# Designing a minibinder for peptide deformylase

The target is peptide deformylase from Candidatus Parcubacteria bacterium.

Target sequence: MKSLPLIPRDDPTLHQLSREVPDPRAPEIHQLIRDMQLTMRVKEGVGLAAPQVGQPLNIFVIDREFVDADRKRQSRWARWFPKQVPAVYINPELVRRSGDVVLLEEGCLSVPGVFGLVPRWEKVTLKAQDQNGRRFRVRASGLLAHVLQHEMDHLAGQLFTEKVKKYTTRK

Starting binder sequence: MLEELLRLLYEDAIDYARSYFGLSEDEAENVRVRRSREENEDGRPVESIAVEVDFPSVTVINEVDSEGDVFAYFRPRPPRLR

Predicted structure:
């Protein structure tokens, strides 16, 4: 496995609809996922979508350990009723959006040094496949809901800068 | 029982406000209990109960539903008129 270069922000791959992955179990898909996970770790991202590394495929990964730690810090309930947050999302679909829409600060590995407030749903439900092709469902709020919506935008060829309401200065 | 559940949700909301926003319990301005019933993406009923704690700049929410999901999240609050 190796860290992959991030493609430039103006590369067409970041601005087009990503394609469905017909076989999540294919060896080349597993290799891409391993490389994406390393890339995300090296670049210190919370999430990474395949288009960001030049692959227009419906795949993203998240830093499960960071997101789980954040959830457990937020609620003792998460410690007593743990649900594992999947790290790999293949052919994901947002099937429900609920609660209010709130403005949350975002940055992106593909747009270094730029941050802004983006409207996001408080709660989402997402269905996807894991790397064994098994289907799963995630009910998310907080940081996880935020990250899932951000990564789904990448698969739709959209950067957060297209949705920013107010740019911010990172401290 | 319900009273105990609400107390646990409240305590978690206070912990969340402290660790995420640096807010102490004595800065809380209001506490609300919200019950809701909705349908999930498959059309099955889902009931939830939430404790919402208002602070000057943010409302912190802890919620649990009948599917066993726990949510912790927040809403920014607009500035109040002076």
């Amino acid at each position: 496995m190796k860290s992959l270069p991030l493609i430039p922000r103006d590369d067409p791959t970041l601005h087009q609809l990503s394609r469905e992955v017909p076989d999540p179990r294919a060896p080349e898909i597993h290799q891409l996922i391993r490389d994406m996970q390393l890339t995300m770790r090296v670049k210190e991202g919370v999430g990474l979508a395949a288009p960001q590394v030049g692959q227009p495929l419906n795949i993203f990964v998240i830093d499960r350990e960071f997101v789980d730690a954040d959830r457990k810090r937020q609620s003792r309930w998460a410690r007593w009723f743990p649900k594992q947050v999947p790290a790999v999302y293949i052919n994901p679909e947002l099937v429900r959006r609920s609660g209010d829409v709130v403005l949350l600060e975002e940055g992106c590995l593909s747009v270094p040094g730029v941050f802004g407030l983006v409207p996001r749903w408080e709660k989402v439900t997402l269905k996807a496949q894991d790397q064994n092709g098994r289907r799963f469902r995630v009910r998310a709020s907080g940081l996880l809901a935020h990250v899932l919506q951000h990564e789904m935008d990448h698969l739709a060829g959209q950067l957060f800068t297209e949705k920013v309401k107010k740019y911010t200065t990172r401290k | 029982m319900l009273e105990e559940l609400l107390r646990l949700l409240y305590e978690d909301a206070i912990d969340y406000a402290r660790s995420y926003f640096g807010l102490s319990e004595d800065e809380a301005e209001n506490v609300r209990v919200r019950r809701s019933r909705e349908e999930n993406e498959d059309g099955r009923p889902v009931e939830s109960i939430a404790v919402e704690v208002d602070f000057p700049s943010v409302t912190v929410i802890n919620e649990v539903d009948s599917e066993g999901d726990v949510f912790a999240y927040f809403r920014p609050r607009p500035p109040r008129l002076r």

All structures and binding outcomes here are computed predictions, not measurements.

## 1. Glu63 to Gln

Changing binder Glu63 to Gln, on strand 3, lowers predicted affinity. The glutamate forms a salt bridge with target Lys123, whereas the mutant cannot be placed reliably on the target. Glutamine is similar in size but neutral, which suggests that the charge matters. The starting design remains the running best.

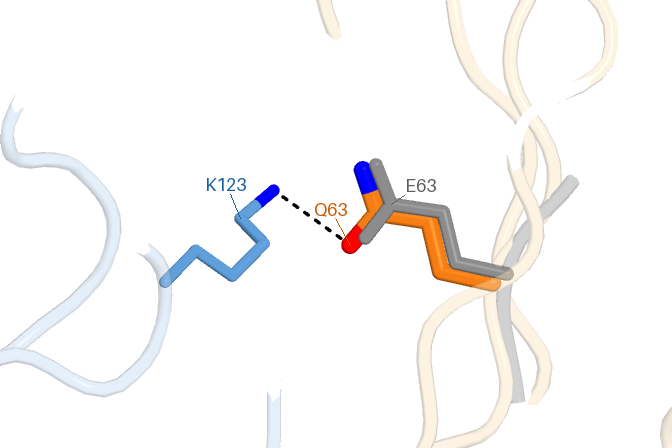
Glu63 to Gln beside target Lys123, with the old side chain gray, the new one orange and target residues blue. Each close-up shows one of several predicted models, with close polar atoms joined by dashes; the description keeps to bonds found in a majority of the models.

## 2. Asn40 to Ser

Asn40 to Ser, on the binder's strand 1, leaves predicted affinity about the same and is not kept. Both side chains only graze target Arg96, so this position probably contributes little.

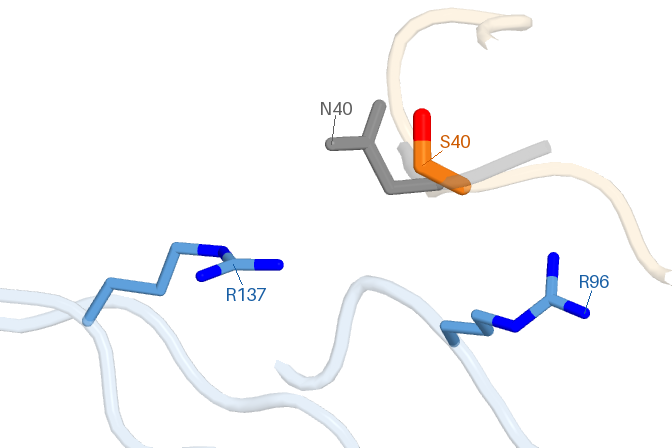
Asn40 to Ser near target Arg96 and Arg137.

## 3. Ala72 to Val

With Ala72 to Val on strand 4, the binder is predicted to bind worse. Alanine rests against target Gln74 while its backbone hydrogen-bonds to target Ser141. The mutant has no dependable binding position, perhaps because valine branches right beside that backbone and crowds it.

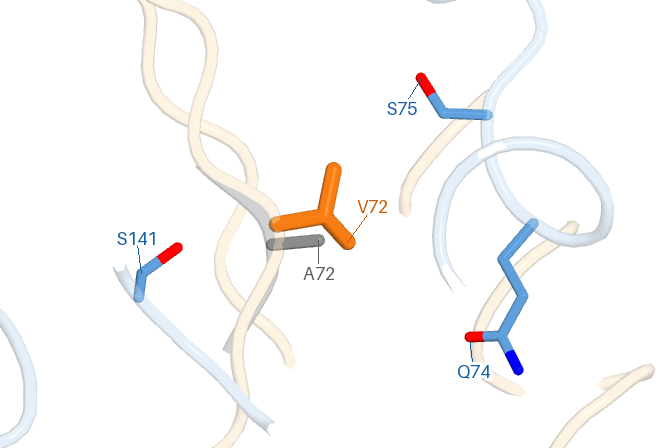
Ala72 to Val with target Gln74, Ser75 and Ser141.

## 4. Asp12 to Asn

Predicted affinity hardly moves with Asp12 to Asn in the binder's helix 1. Aspartate hydrogen-bonds to target Ser75 and the backbone of target Arg76, and pairs with that arginine's charge. Asparagine gives up these bonds but lies against target Arg76 and Trp77, while binder Leu8 reaches target Trp80. The new contacts may offset the losses, and Asp12 stays.

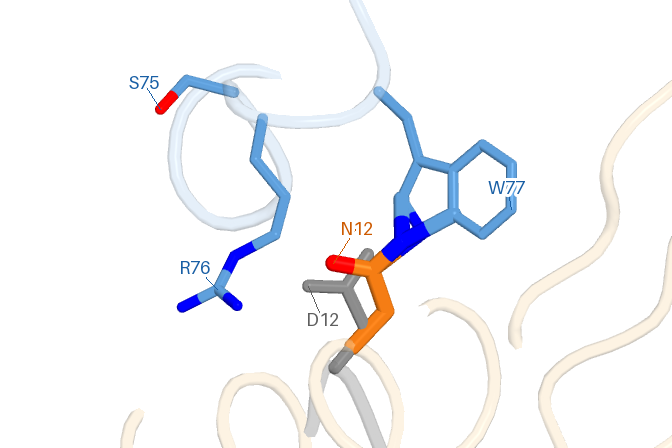
Asp12 to Asn with target Ser75, Arg76 and Trp77.

## 5. Leu8 to Pro

The Leu8 to Pro mutant is predicted to bind worse. Either residue touches target Trp77, but farther along helix 1, binder Ser19 loses contact with target Arg73. Proline lacks the backbone NH that helices rely on, so it may distort this one.

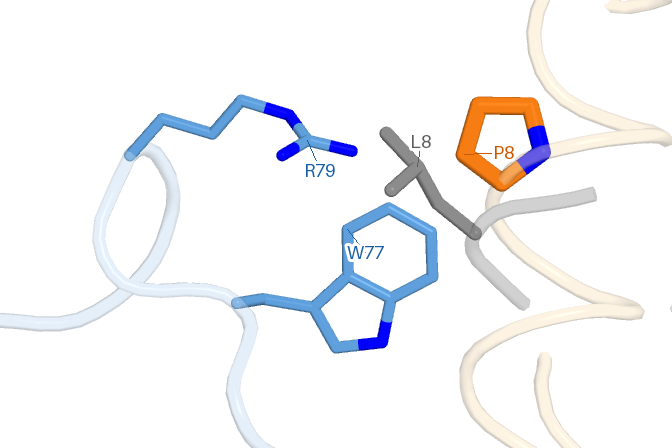
Leu8 to Pro near target Trp77 and Arg79.

## 6. Tyr16 to Glu

Predicted affinity falls with Tyr16 to Glu, also in binder helix 1. Tyrosine leans on target Gln74, and with glutamate the complex becomes uncertain. A smaller, charged side chain probably cannot replace the ring's broad surface.

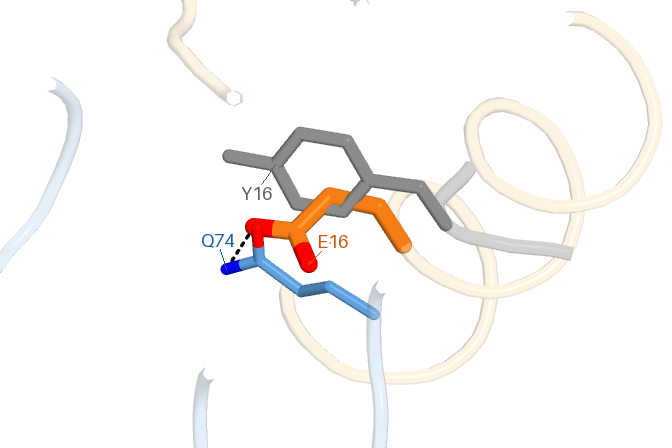
Tyr16 to Glu beside target Gln74.

## 7. Asp15 to Tyr

With Asp15 to Tyr in helix 1, the binder is predicted to bind better. Aspartate offers a salt bridge to target Arg76. Tyrosine instead lies along the target from Arg73 through Arg76, hydrogen-bonding to the target's Lys72 backbone and Arg79. Binder Ser19 and Tyr20 also gain contacts with target Arg73.

Covering this stretch with a large, polar-tipped ring appears to be worth more than the charge pair it replaces. This mutant becomes the running best.

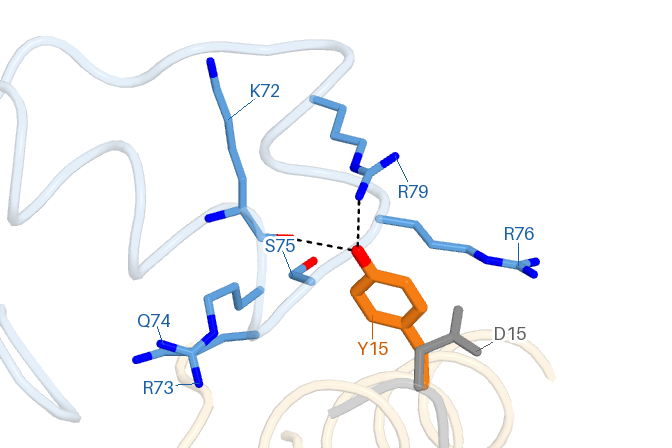
Asp15 to Tyr with target Lys72 through Arg76, and Arg79.

## 8. Glu41 to Trp

Glu41 to Trp, in a binder loop, makes predicted affinity fall sharply. Glutamate sits against target Val95 and Lys127 and forms a salt bridge with target Arg137. No trustworthy complex emerges with tryptophan, which could reflect either added bulk or lost charge.

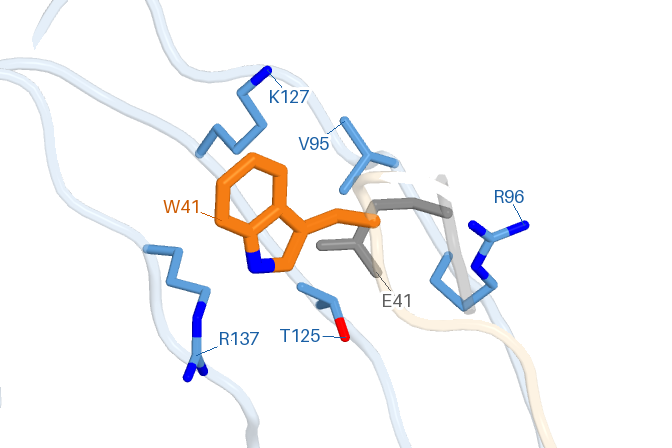
Glu41 to Trp among target Val95, Lys127 and Arg137.

## 9. Glu41 to Gln

The Glu41 to Gln mutant is also predicted to bind far worse, and its placement is again unclear. Glutamine keeps glutamate's shape but cannot form the salt bridge to target Arg137. Lost negative charge is therefore the simplest explanation for both mutants at this position.

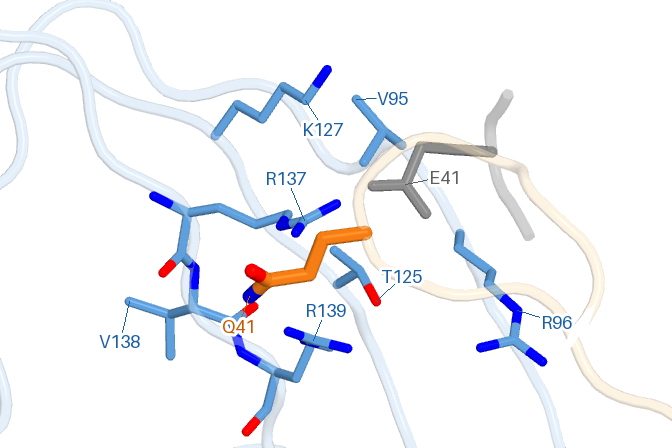
Glu41 to Gln, overlaid on the earlier design's pose, near target Val95, Lys127, Arg137 and Arg139.

## 10. Ala72 to Phe

Changing binder Ala72 to Phe leaves predicted affinity roughly level. Phenylalanine keeps the backbone bond to target Ser141, touches target Gln74 and adds a backbone hydrogen bond with target Gly142. However, binder helix 1 loses hydrogen bonds to target Asp70, Ser75 and Arg79, possibly cancelling the gain. The running best is unchanged.

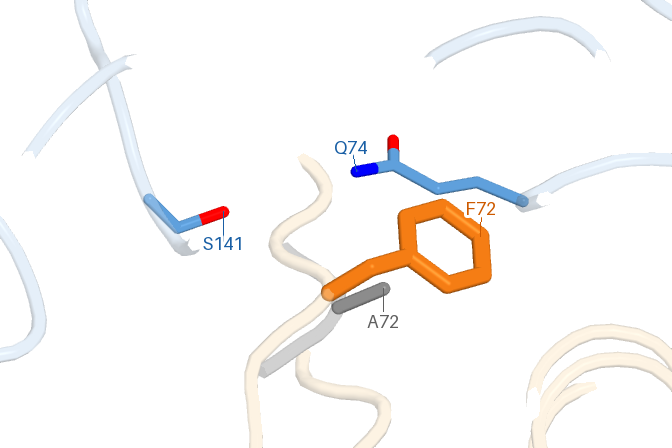
Ala72 to Phe with target Gln74 and Ser141.

## 11. Phe71 to Trp

With Phe71 to Trp on strand 4, the binder is predicted to bind about as well as before. Both rings contact target Lys123, Arg139, Ala140 and Ser141. The patch seems to accept a larger ring without rewarding it, and the mutation is set aside.

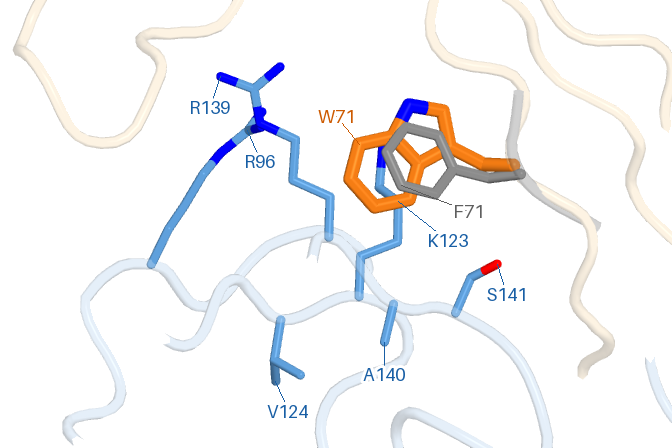
Phe71 to Trp with target Lys123, Arg139, Ala140 and Ser141.

## 12. Ala72 to Gln

Ala72 to Gln makes little difference to the binder's predicted affinity. Glutamine retains the backbone bond to target Ser141, touches target Gln74 and Ser75, and hydrogen-bonds to the Gln74 backbone. The contacts do not explain the lack of gain, and the mutation is not carried forward.

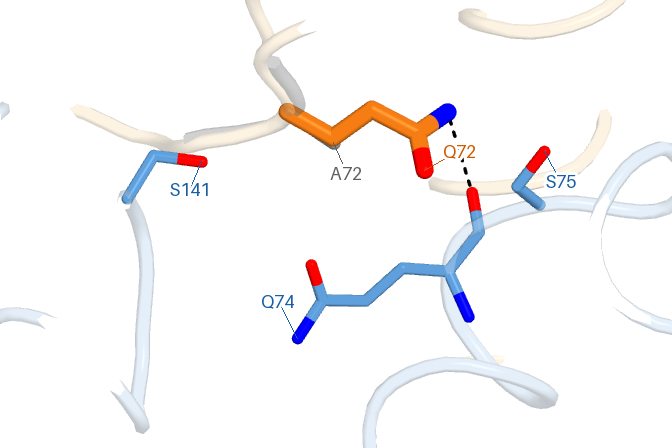
Ala72 to Gln with target Gln74, Ser75 and Ser141.

## 13. Tyr16 to Leu

Predicted affinity falls steeply on changing binder Tyr16 to Leu. Without the ring that meets target Gln74, the binder finds no convincing position. Leucine is hydrophobic and suits helices, so this result, alongside the glutamate mutant, points to a need for tyrosine's shape or reach.

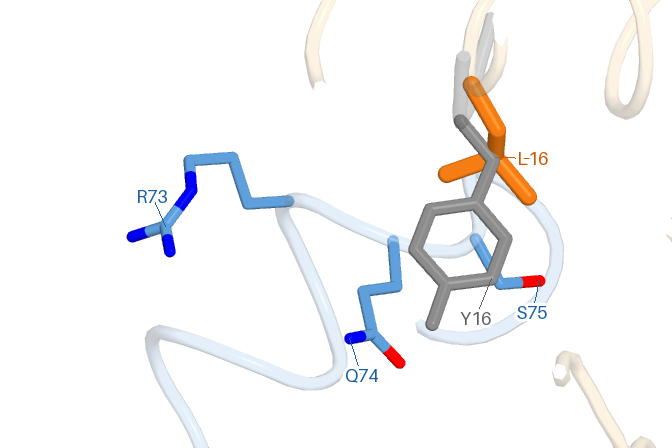
Tyr16 to Leu near target Arg73, Gln74 and Ser75.

## 14. Asn62 to Gln

Asn62 to Gln, on binder strand 3, raises predicted affinity. Asparagine has no consistent contact with the target, while glutamine hydrogen-bonds to the backbone of target Gln74. The extra methylene probably brings the same amide group within reach. Gln62 joins Tyr15 in the running best.

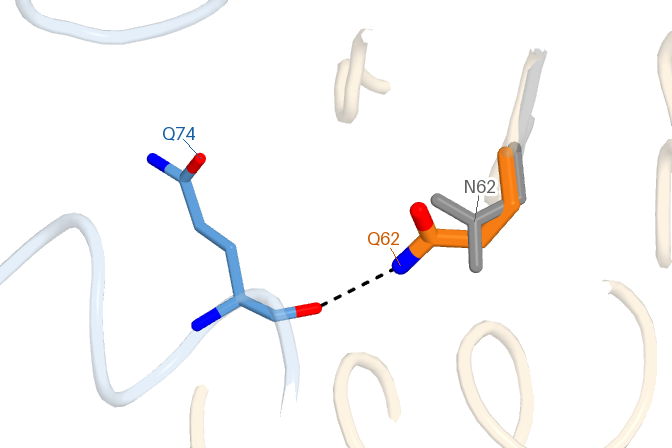
Asn62 to Gln beside target Gln74.

## 15. Glu63 to Leu

With Glu63 to Leu, the binder is predicted to bind far worse. The salt bridge to target Lys123 gives way to a glancing contact. Neither polar glutamine nor hydrophobic leucine substitutes for glutamate, strengthening the inference that this position needs a negative charge.

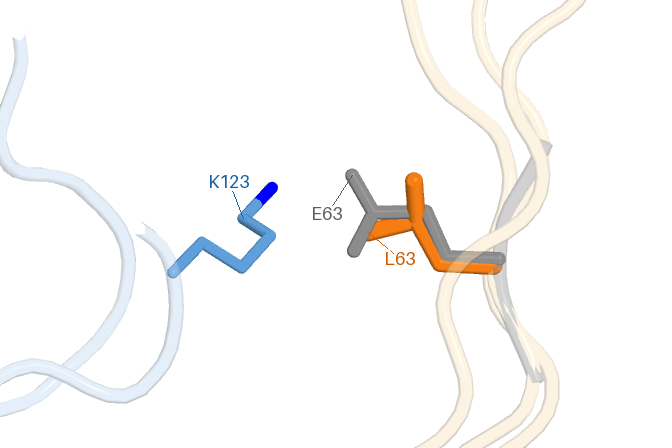
Glu63 to Leu beside target Lys123.

## 16. Ser19 to Arg

Ser19 to Arg, in binder helix 1, brings a large fall in predicted affinity. Serine nestles against target Arg73 and hydrogen-bonds to its backbone, but the mutant's binding arrangement is unresolved. A long, positive side chain may both crowd and repel that target arginine.

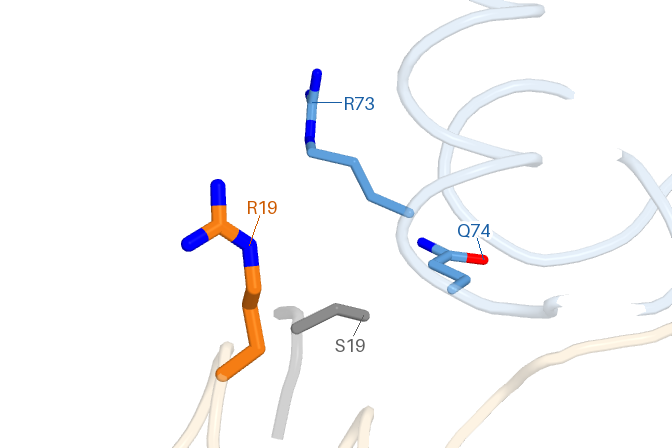
Ser19 to Arg near target Arg73 and Gln74.

## 17. Ala72 to His

Predicted affinity rises on changing binder Ala72 to His. Histidine preserves the contact with target Gln74 and the backbone bond to target Ser141, adding contact with target Ser75 and a backbone bond with target Gly142. Elsewhere, binder Glu41 gains a salt bridge to target Arg139.

A compact polar ring may suit this polar site, combining contacts seen separately with phenylalanine and glutamine. Those mutants lacked binder Gln62, however, so the comparison is imperfect. His72 enters the running best.

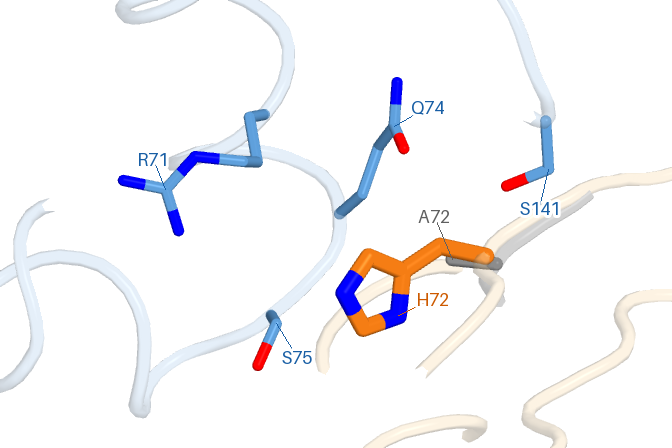
Ala72 to His with target Arg71, Gln74, Ser75 and Ser141.

## 18. Phe71 to Tyr

The Phe71 to Tyr mutant is predicted to bind better and becomes the running best. Its ring still meets target Lys123, Arg139 and Ser141, but no longer Ala140. A hydroxyl may suit these charged surroundings, though no new hydrogen bond appears and the contacts do not explain the gain.

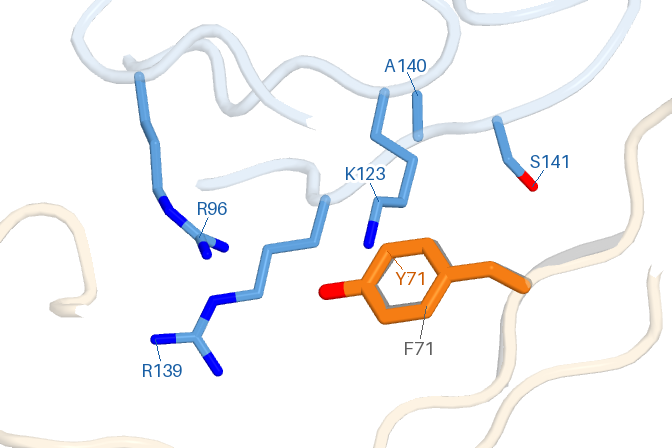
Phe71 to Tyr with target Lys123, Arg139, Ala140 and Ser141.

## The final design

The overall best combines Asp15 to Tyr, Asn62 to Gln, Ala72 to His and Phe71 to Tyr. It is predicted to bind far better than the start, with a confidently modelled interface.

Final binder sequence: MLEELLRLLYEDAIYYARSYFGLSEDEAENVRVRRSREENEDGRPVESIAVEVDFPSVTVIQEVDSEGDVYHYFRPRPPRLR

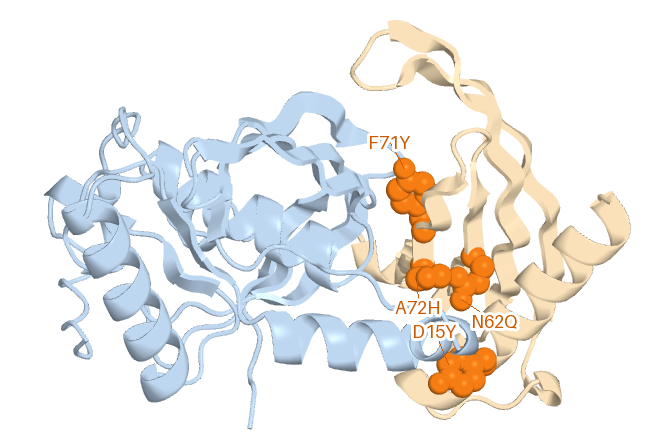
The final complex, with the target pale blue, the binder pale orange and the mutated side chains as orange spheres.

## What this target wants

The predictions favor acidic residues facing the target's positively charged strands. Binder Glu41 pairs with target Arg137 and Arg139, and binder Glu63 with target Lys123.

Along target Lys72 to Arg76, they favor broad rings and hydrogen bonds to the backbone. On the binder, that means tyrosines at 15 and 16, a small serine at 19 and glutamine's reach at 62. Around target Ser141, they prefer the polar rings of binder Tyr71 and His72, with the backbone at 72 bonded to the target.

The binder changes they disfavor are neutralizing Glu41 or Glu63, removing the ring at 16, and placing proline at 8, arginine at 19 or valine at 72.